Student: The target is an XRE family transcriptional regulator from Geobacteraceae. Its site spans helices and loops, with hydrophobic patches beside polar and charged residues.

Target sequence: MKEVREEEIEEAAVIDSGGNVFADLGLPDAEELLAKSAIAVKINQILDKRHLSQTEAAALLGITQPKVSMIQHGKLRGFSLEKLCNLLTLLGHDVDIAIRETKKGGVGHMRVVNA

Starting minibinder: MLKFLKITKKQAKRALKKFGVDKELYRDDDPSDLFFQQNKKGQIEVLLHIDKKKKIYNLAMPDSPDTLKRMNNFLRSIEGIEVEEDDFDDEDDQ

How should I read the comparisons?

Tutor: Each design is an edit of the parent, meaning the best binder so far, and is compared with it. The structures and the direction of every binding change are computed, with no measurement to confirm them.

Student: Binder Ile44 sits in a loop against target Val41. What does Ile44 to Leu do?

Tutor: The design ranks lower. Its pose is too uncertain to read contacts from, so the reason stays open.

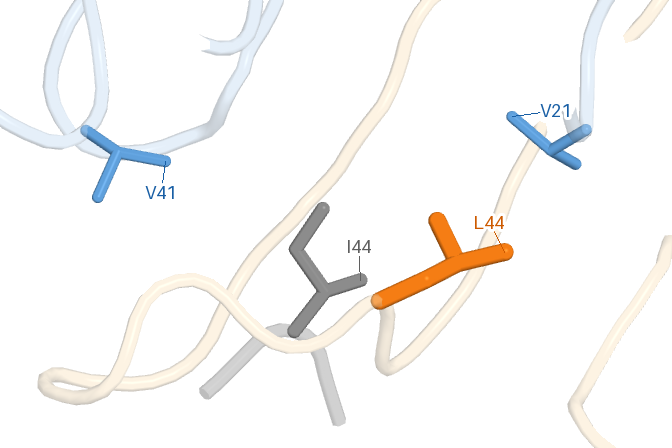
Ile44 to Leu near target Val21 and Val41, with the old side chain gray, the new one orange and target residues blue. Each close-up shows one of several predicted models, with close polar atoms joined by dashes; a bond that most other predictions lack is treated as absent in the text.

Student: Phe4, in the binder's first strand, touches target Ile15, Val21 and Leu25. What about Phe4 to Ser?

Tutor: Predicted binding is about the same. Ser4 trades those contacts for a backbone hydrogen bond with target Glu10. The binder's second helix gains contacts with target Val4 and Arg5, while binder Gln37 loses its hydrogen bond to target His73. Gains and losses may cancel.

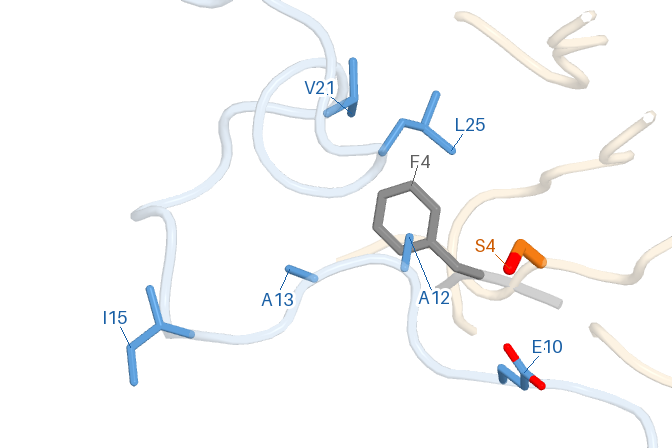
Phe4 to Ser, with target Glu10, Ile15, Val21 and Leu25.

Student: And Asp63 to Asn, at a loop position with no steady target contact?

Tutor: It ranks level with the parent. Asn63 has no lasting partner either, so the charge probably matters little here.

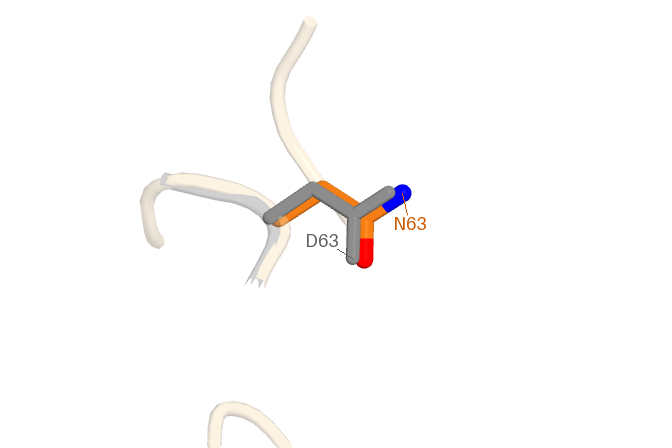
Asp63 to Asn, with the old binder overlaid on the new pose and no target residue close enough to draw.

Student: Asn72, in the binder's second helix, lies against target Glu6 and Ile9. How does Asn72 to Tyr fare?

Tutor: The ranking hardly moves. Tyr72 instead hydrogen-bonds to the backbone of target Lys2, apparently an even exchange.

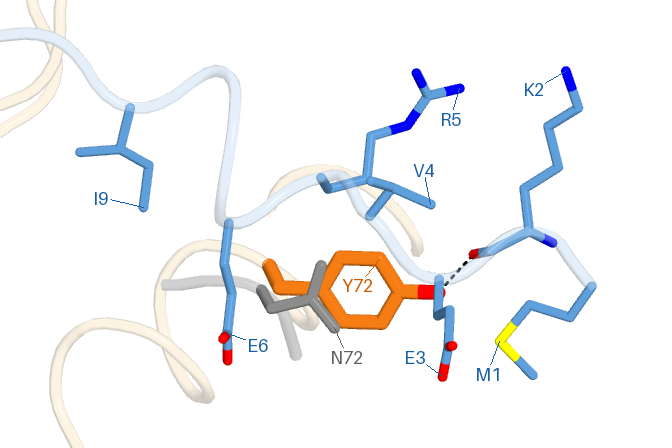
Asn72 to Tyr, with target Lys2, Glu6 and Ile9.

Student: The parent still has Phe4 against target Ile15, Val21 and Leu25. What about Phe4 to Ile?

Tutor: This design is predicted to bind more tightly and becomes the parent. The pose shifts, with Ile4 touching target Ala12 and Leu25 and making a backbone hydrogen bond with Glu10. Binder Leu2 pairs its backbone with target Ala12, and binder Lys3 meets target Ile9 and Glu11, though binder Gln37 loses its bond to target His73. Isoleucine is beta-branched and favors strands, which may help the backbones pair.

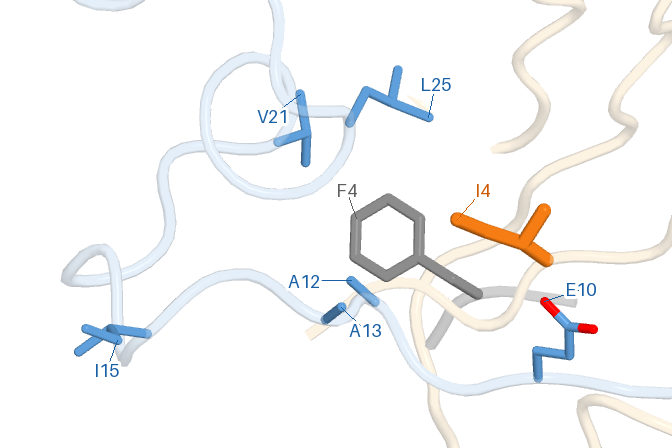
Phe4 to Ile, with target Glu10, Ala12 and Leu25.

Student: Binder Leu2, on that strand, now touches target Val21, Asp24 and Leu25, and its backbone bonds to Ala12 and Asp24. What follows from Leu2 to Phe?

Tutor: It gives a far better predicted binder, which is carried forward. The pose shifts again, leaving Phe2 against target Val21. Binder Ile4, Leu47 and Asn58 gain contacts with target Asp24, Phe22 and Leu25, respectively. Binder Lys3 loses target Ile9 and Glu11, including a salt bridge. Since the ring itself adds no partner, the benefit may come from reseating the binder on this largely hydrophobic patch.

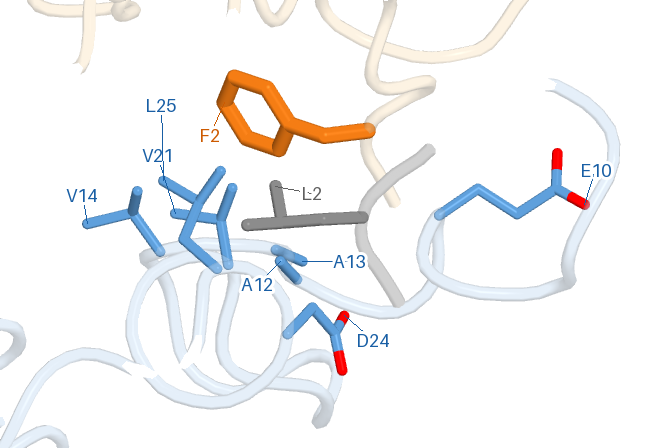
Leu2 to Phe, with target Ala12, Val21, Asp24 and Leu25.

Student: Phe35, in the binder's second strand, rests against target Lys75. What does Phe35 to Ile do?

Tutor: The edit is predicted to weaken binding, although Ile35 reaches both target His73 and Lys75. A flat ring may cover the lysine's long side chain better than a compact, branched group can.

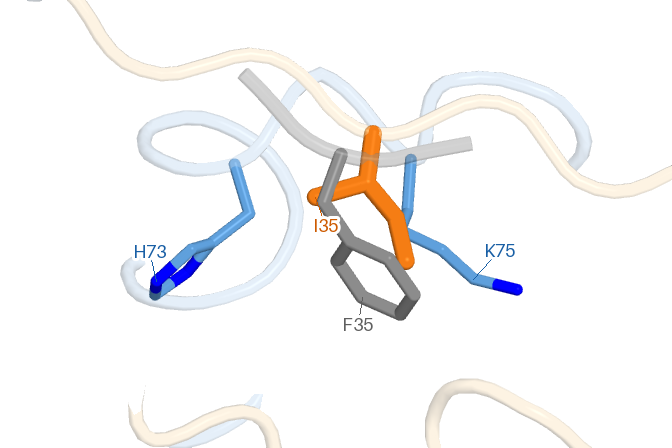
Phe35 to Ile, with target His73 and Lys75.

Student: The binder's own Leu25, in a loop, touches target Met70, His73 and Lys75. How about Leu25 to Glu?

Tutor: It ranks about the same, so leucine stays. Glu25 hydrogen-bonds to target Ser69, His73 and the Met70 backbone, and through its own backbone to Lys75. Binder Met1 also meets target Ser17 and Gly18. The new bonds may only repay the cost of stripping water from a charged group.

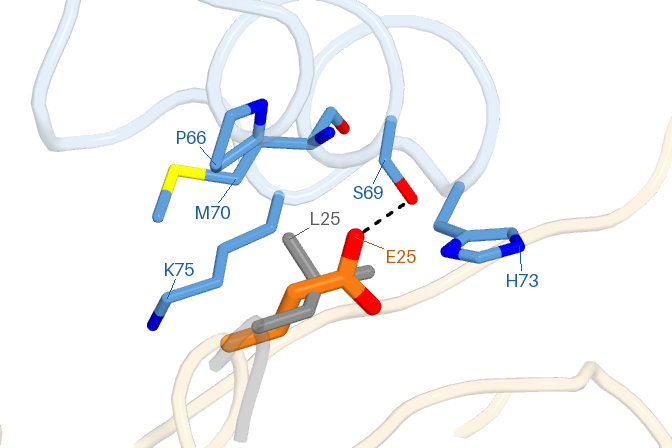
Binder Leu25 to Glu, with target Ser69, Met70, His73 and Lys75.

Student: Binder Leu34, in the second strand, contacts target Phe22. And Leu34 to Thr?

Tutor: That ranks higher and becomes the parent. Thr34 keeps the contact, while binder Leu25, Asp33 and Phe36 gain target Ser69, Arg77 and Ser37, respectively. A salt bridge from binder Asp30 to target Lys75 is lost. A smaller, strand-favoring residue may let its neighbors settle closer.

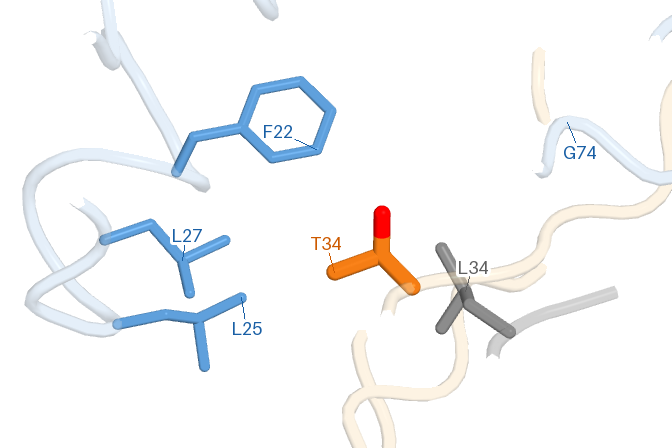
Leu34 to Thr, with target Phe22, Leu25, Leu27 and Gly74.

Student: In this parent, binder Phe35 still lies against target Lys75. What about Phe35 to Pro?

Tutor: The design is predicted to bind far more weakly. Pro35 only grazes target His73, and binder Leu25 loses target Ser69, Met70 and His73, though binder Asp30 gains a salt bridge to target Arg77. Proline removes both the aromatic ring and a backbone hydrogen-bond donor, and probably distorts the strand.

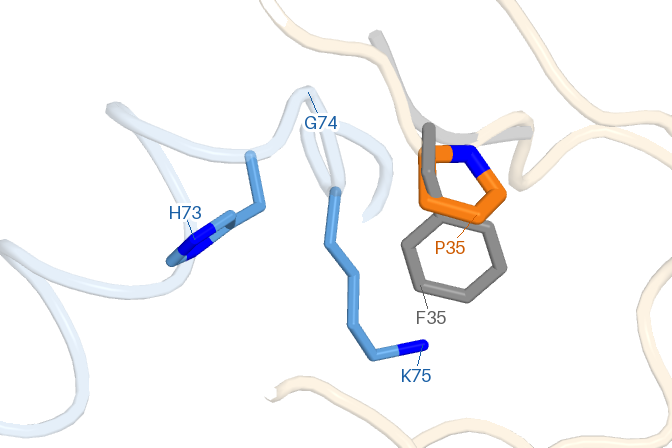
Phe35 to Pro, with target His73, Gly74 and Lys75.

Student: Asn58, in the binder's fourth strand, touches target Leu25. How does Asn58 to His compare?

Tutor: There is little predicted difference. His58 touches the same leucine, so its ring seems to add nothing useful.

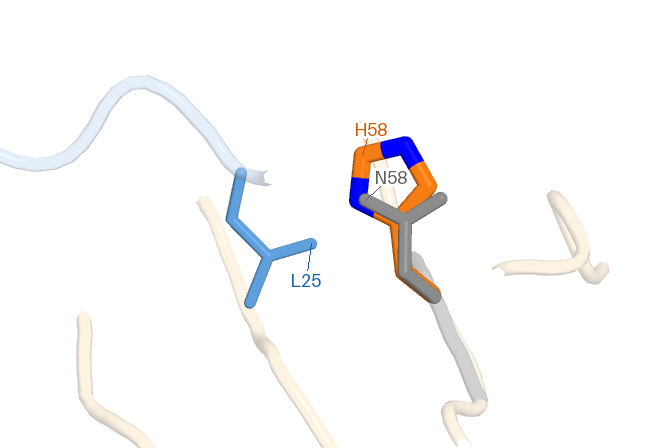
Asn58 to His, with target Leu25.

Student: Binder Lys40, in a loop, forms a salt bridge with target Asp48 and a backbone hydrogen bond to Gln45. What does Lys40 to Phe do?

Tutor: It makes a poorer predicted binder. Phe40 loses both interactions and merely brushes target Gln45. Elsewhere, contacts with target Lys75 and Ile9 appear, while binder Asp33 loses target Arg77. An uncharged ring is probably a poor match for this polar, acidic spot.

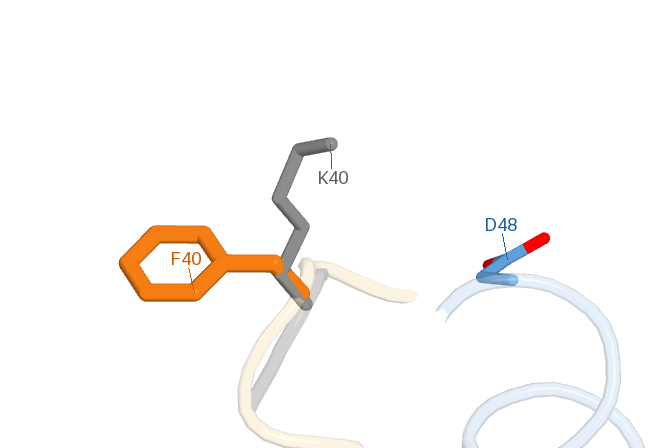
Lys40 to Phe, with target Asp48.

Student: Binder Thr8 is in a loop, without a steady target partner. What happens with Thr8 to Trp?

Tutor: The design ranks lower. Trp8 finds no lasting partner, and binder Asp33 again loses target Arg77. Nothing at the edited position explains the drop.

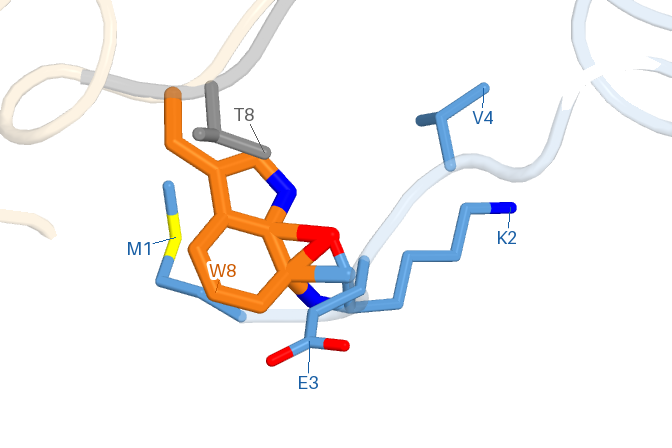
Thr8 to Trp, with target Met1, Lys2, Glu3 and Val4.

Student: And Thr8 to Leu, replacing that same unengaged threonine?

Tutor: Weaker binding is predicted here too. Leu8 reaches target Glu8, but binder Asp33 parts from target Arg77. Perhaps the small, polar threonine supports a loop shape that neither larger hydrophobic residue preserves.

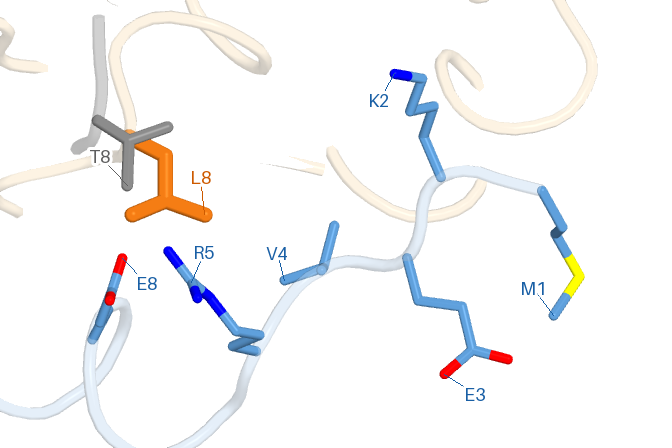
Thr8 to Leu, with target Val4, Arg5 and Glu8.

Student: Lys10, in the binder's first helix, makes no regular target contact. What about Lys10 to Tyr?

Tutor: It ranks alongside the parent. Tyr10 also stays unengaged, which suggests a tolerant position outside the interface.

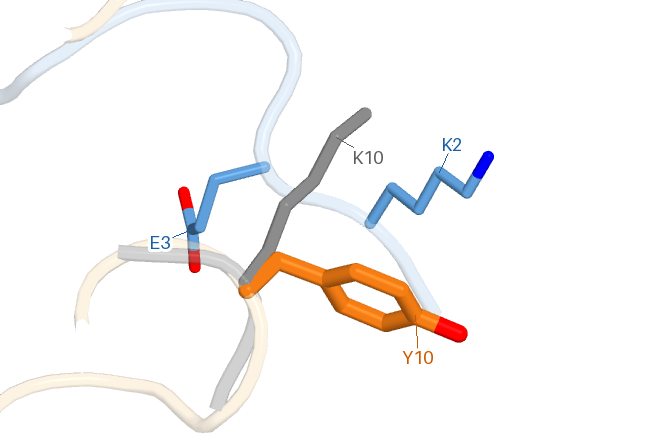
Lys10 to Tyr, with target Lys2 and Glu3.

Student: Binder Ile44 still meets target Val41 from its loop. How does Ile44 to Pro fare?

Tutor: Predicted binding is essentially unchanged. Pro44 keeps the contact, and backbone hydrogen bonding to target Gln45 passes from binder Lys40 and Lys41 to Gly42. The loop seems able to adjust around proline. Leucine ranks lower here, but in a different parent, so no simple size rule follows.

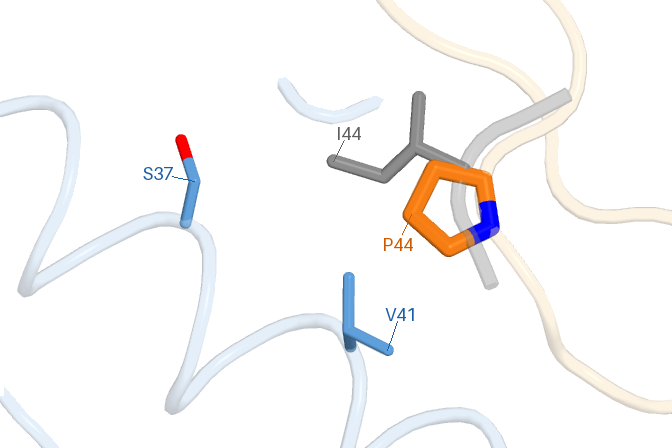
Ile44 to Pro, with target Ser37 and Val41.

Student: What about Asn58 to Ser, where the binder's asparagine touches target Leu25?

Tutor: The two designs rank about equally. Ser58 hardly reaches that leucine, so, taken with the histidine result, this contact probably contributes little.

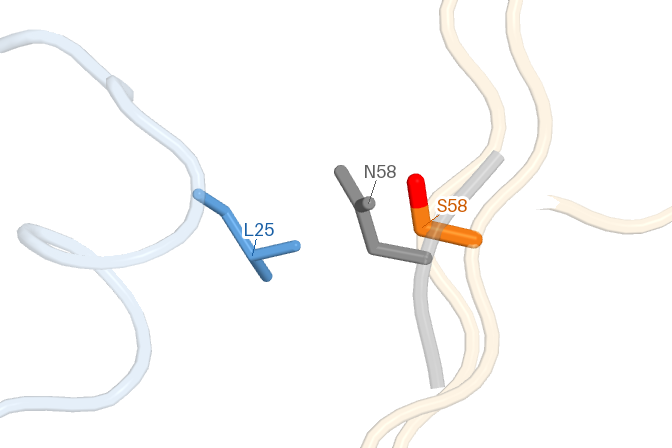
Asn58 to Ser, with target Leu25.

Student: Binder Leu5, in the first strand, lies against target Ala13 and Val14. What does Leu5 to Val do?

Tutor: It leaves predicted binding much as it is. Val5 keeps target Ala13 and swaps Val14 for Ile9, plausibly an even hydrophobic trade.

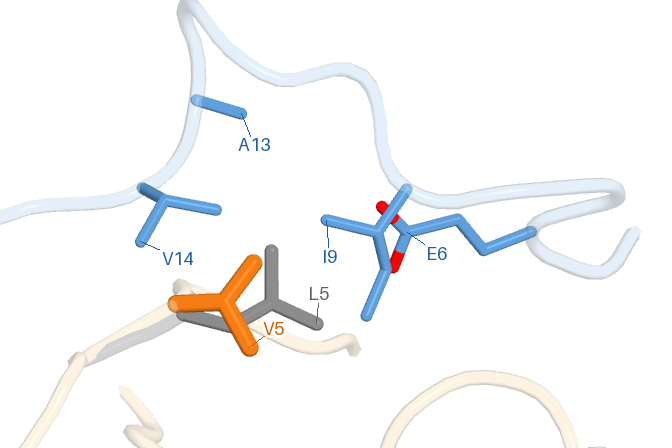
Leu5 to Val, with target Ile9, Ala13 and Val14.

Student: Binder Arg14, in the first helix, has no persistent target contact. And Arg14 to Val?

Tutor: This edit is predicted to weaken binding. The valine has no steady partner either. Binder Asp30 gains a salt bridge to target Lys75, while binder Asp33 loses target Arg77. Valine suits helices poorly, so the effect may pass through the binder's fold.

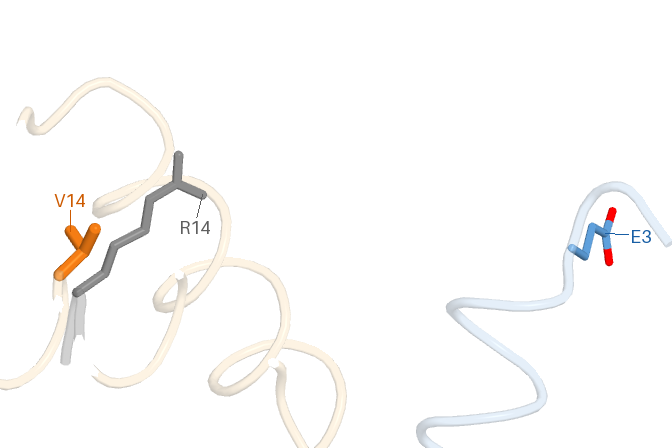
Arg14 to Val, with target Glu3.

Student: Which design is best overall?

Tutor: The one carrying Phe4 to Ile, Leu2 to Phe and Leu34 to Thr. It ranks far higher than the start, and its interface is predicted with confidence.

Final sequence: MFKILKITKKQAKRALKKFGVDKELYRDDDPSDTFFQQNKKGQIEVLLHIDKKKKIYNLAMPDSPDTLKRMNNFLRSIEGIEVEEDDFDDEDDQ

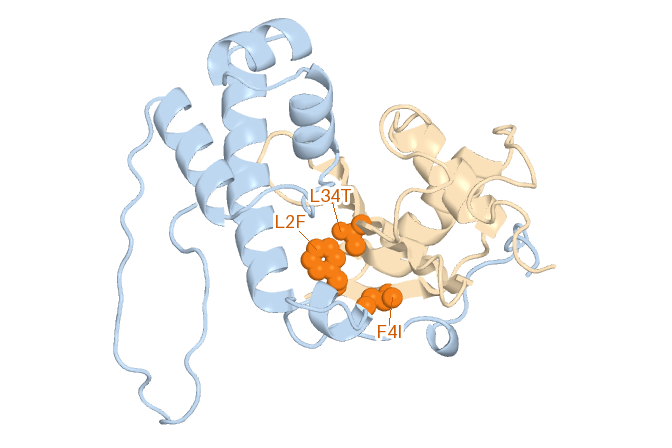
The final complex, with the target pale blue, the binder pale orange and side chains that differ from the start as orange spheres.

Student: So what does this target want from a binder?

Tutor: The predictions favor a hydrophobic first strand, with aromatic Phe2 against target Val21 and beta-branched Ile4 against target Ile15, Val21, Asp24 and Leu25. In the final pose, their backbones pair with target Ser17 and Ile15, respectively. Either leucine or valine serves at binder position 5.

In the second strand, they favor small Thr34 beside target Phe22 and an aromatic ring at position 35 against target Lys75. Binder Asp33 forms a salt bridge with that lysine and touches target Arg77, a contact missing from several lower-ranked designs, though it may be a symptom rather than a cause. Binder Phe36 pairs its backbone with target His73, and binder Gln38 hydrogen-bonds to target Val41 and Asn44, but no edit tests these two. Binder position 40 does better with a positive lysine facing target Asp48 than with phenylalanine.

Above all, the predictions argue against proline at binder position 35. They also disfavor isoleucine there, large hydrophobic residues at 8, valine at 14 and, at least in the starting design, leucine at 44. Positions 8 and 14 suggest caution even with residues that make no steady contact with the target.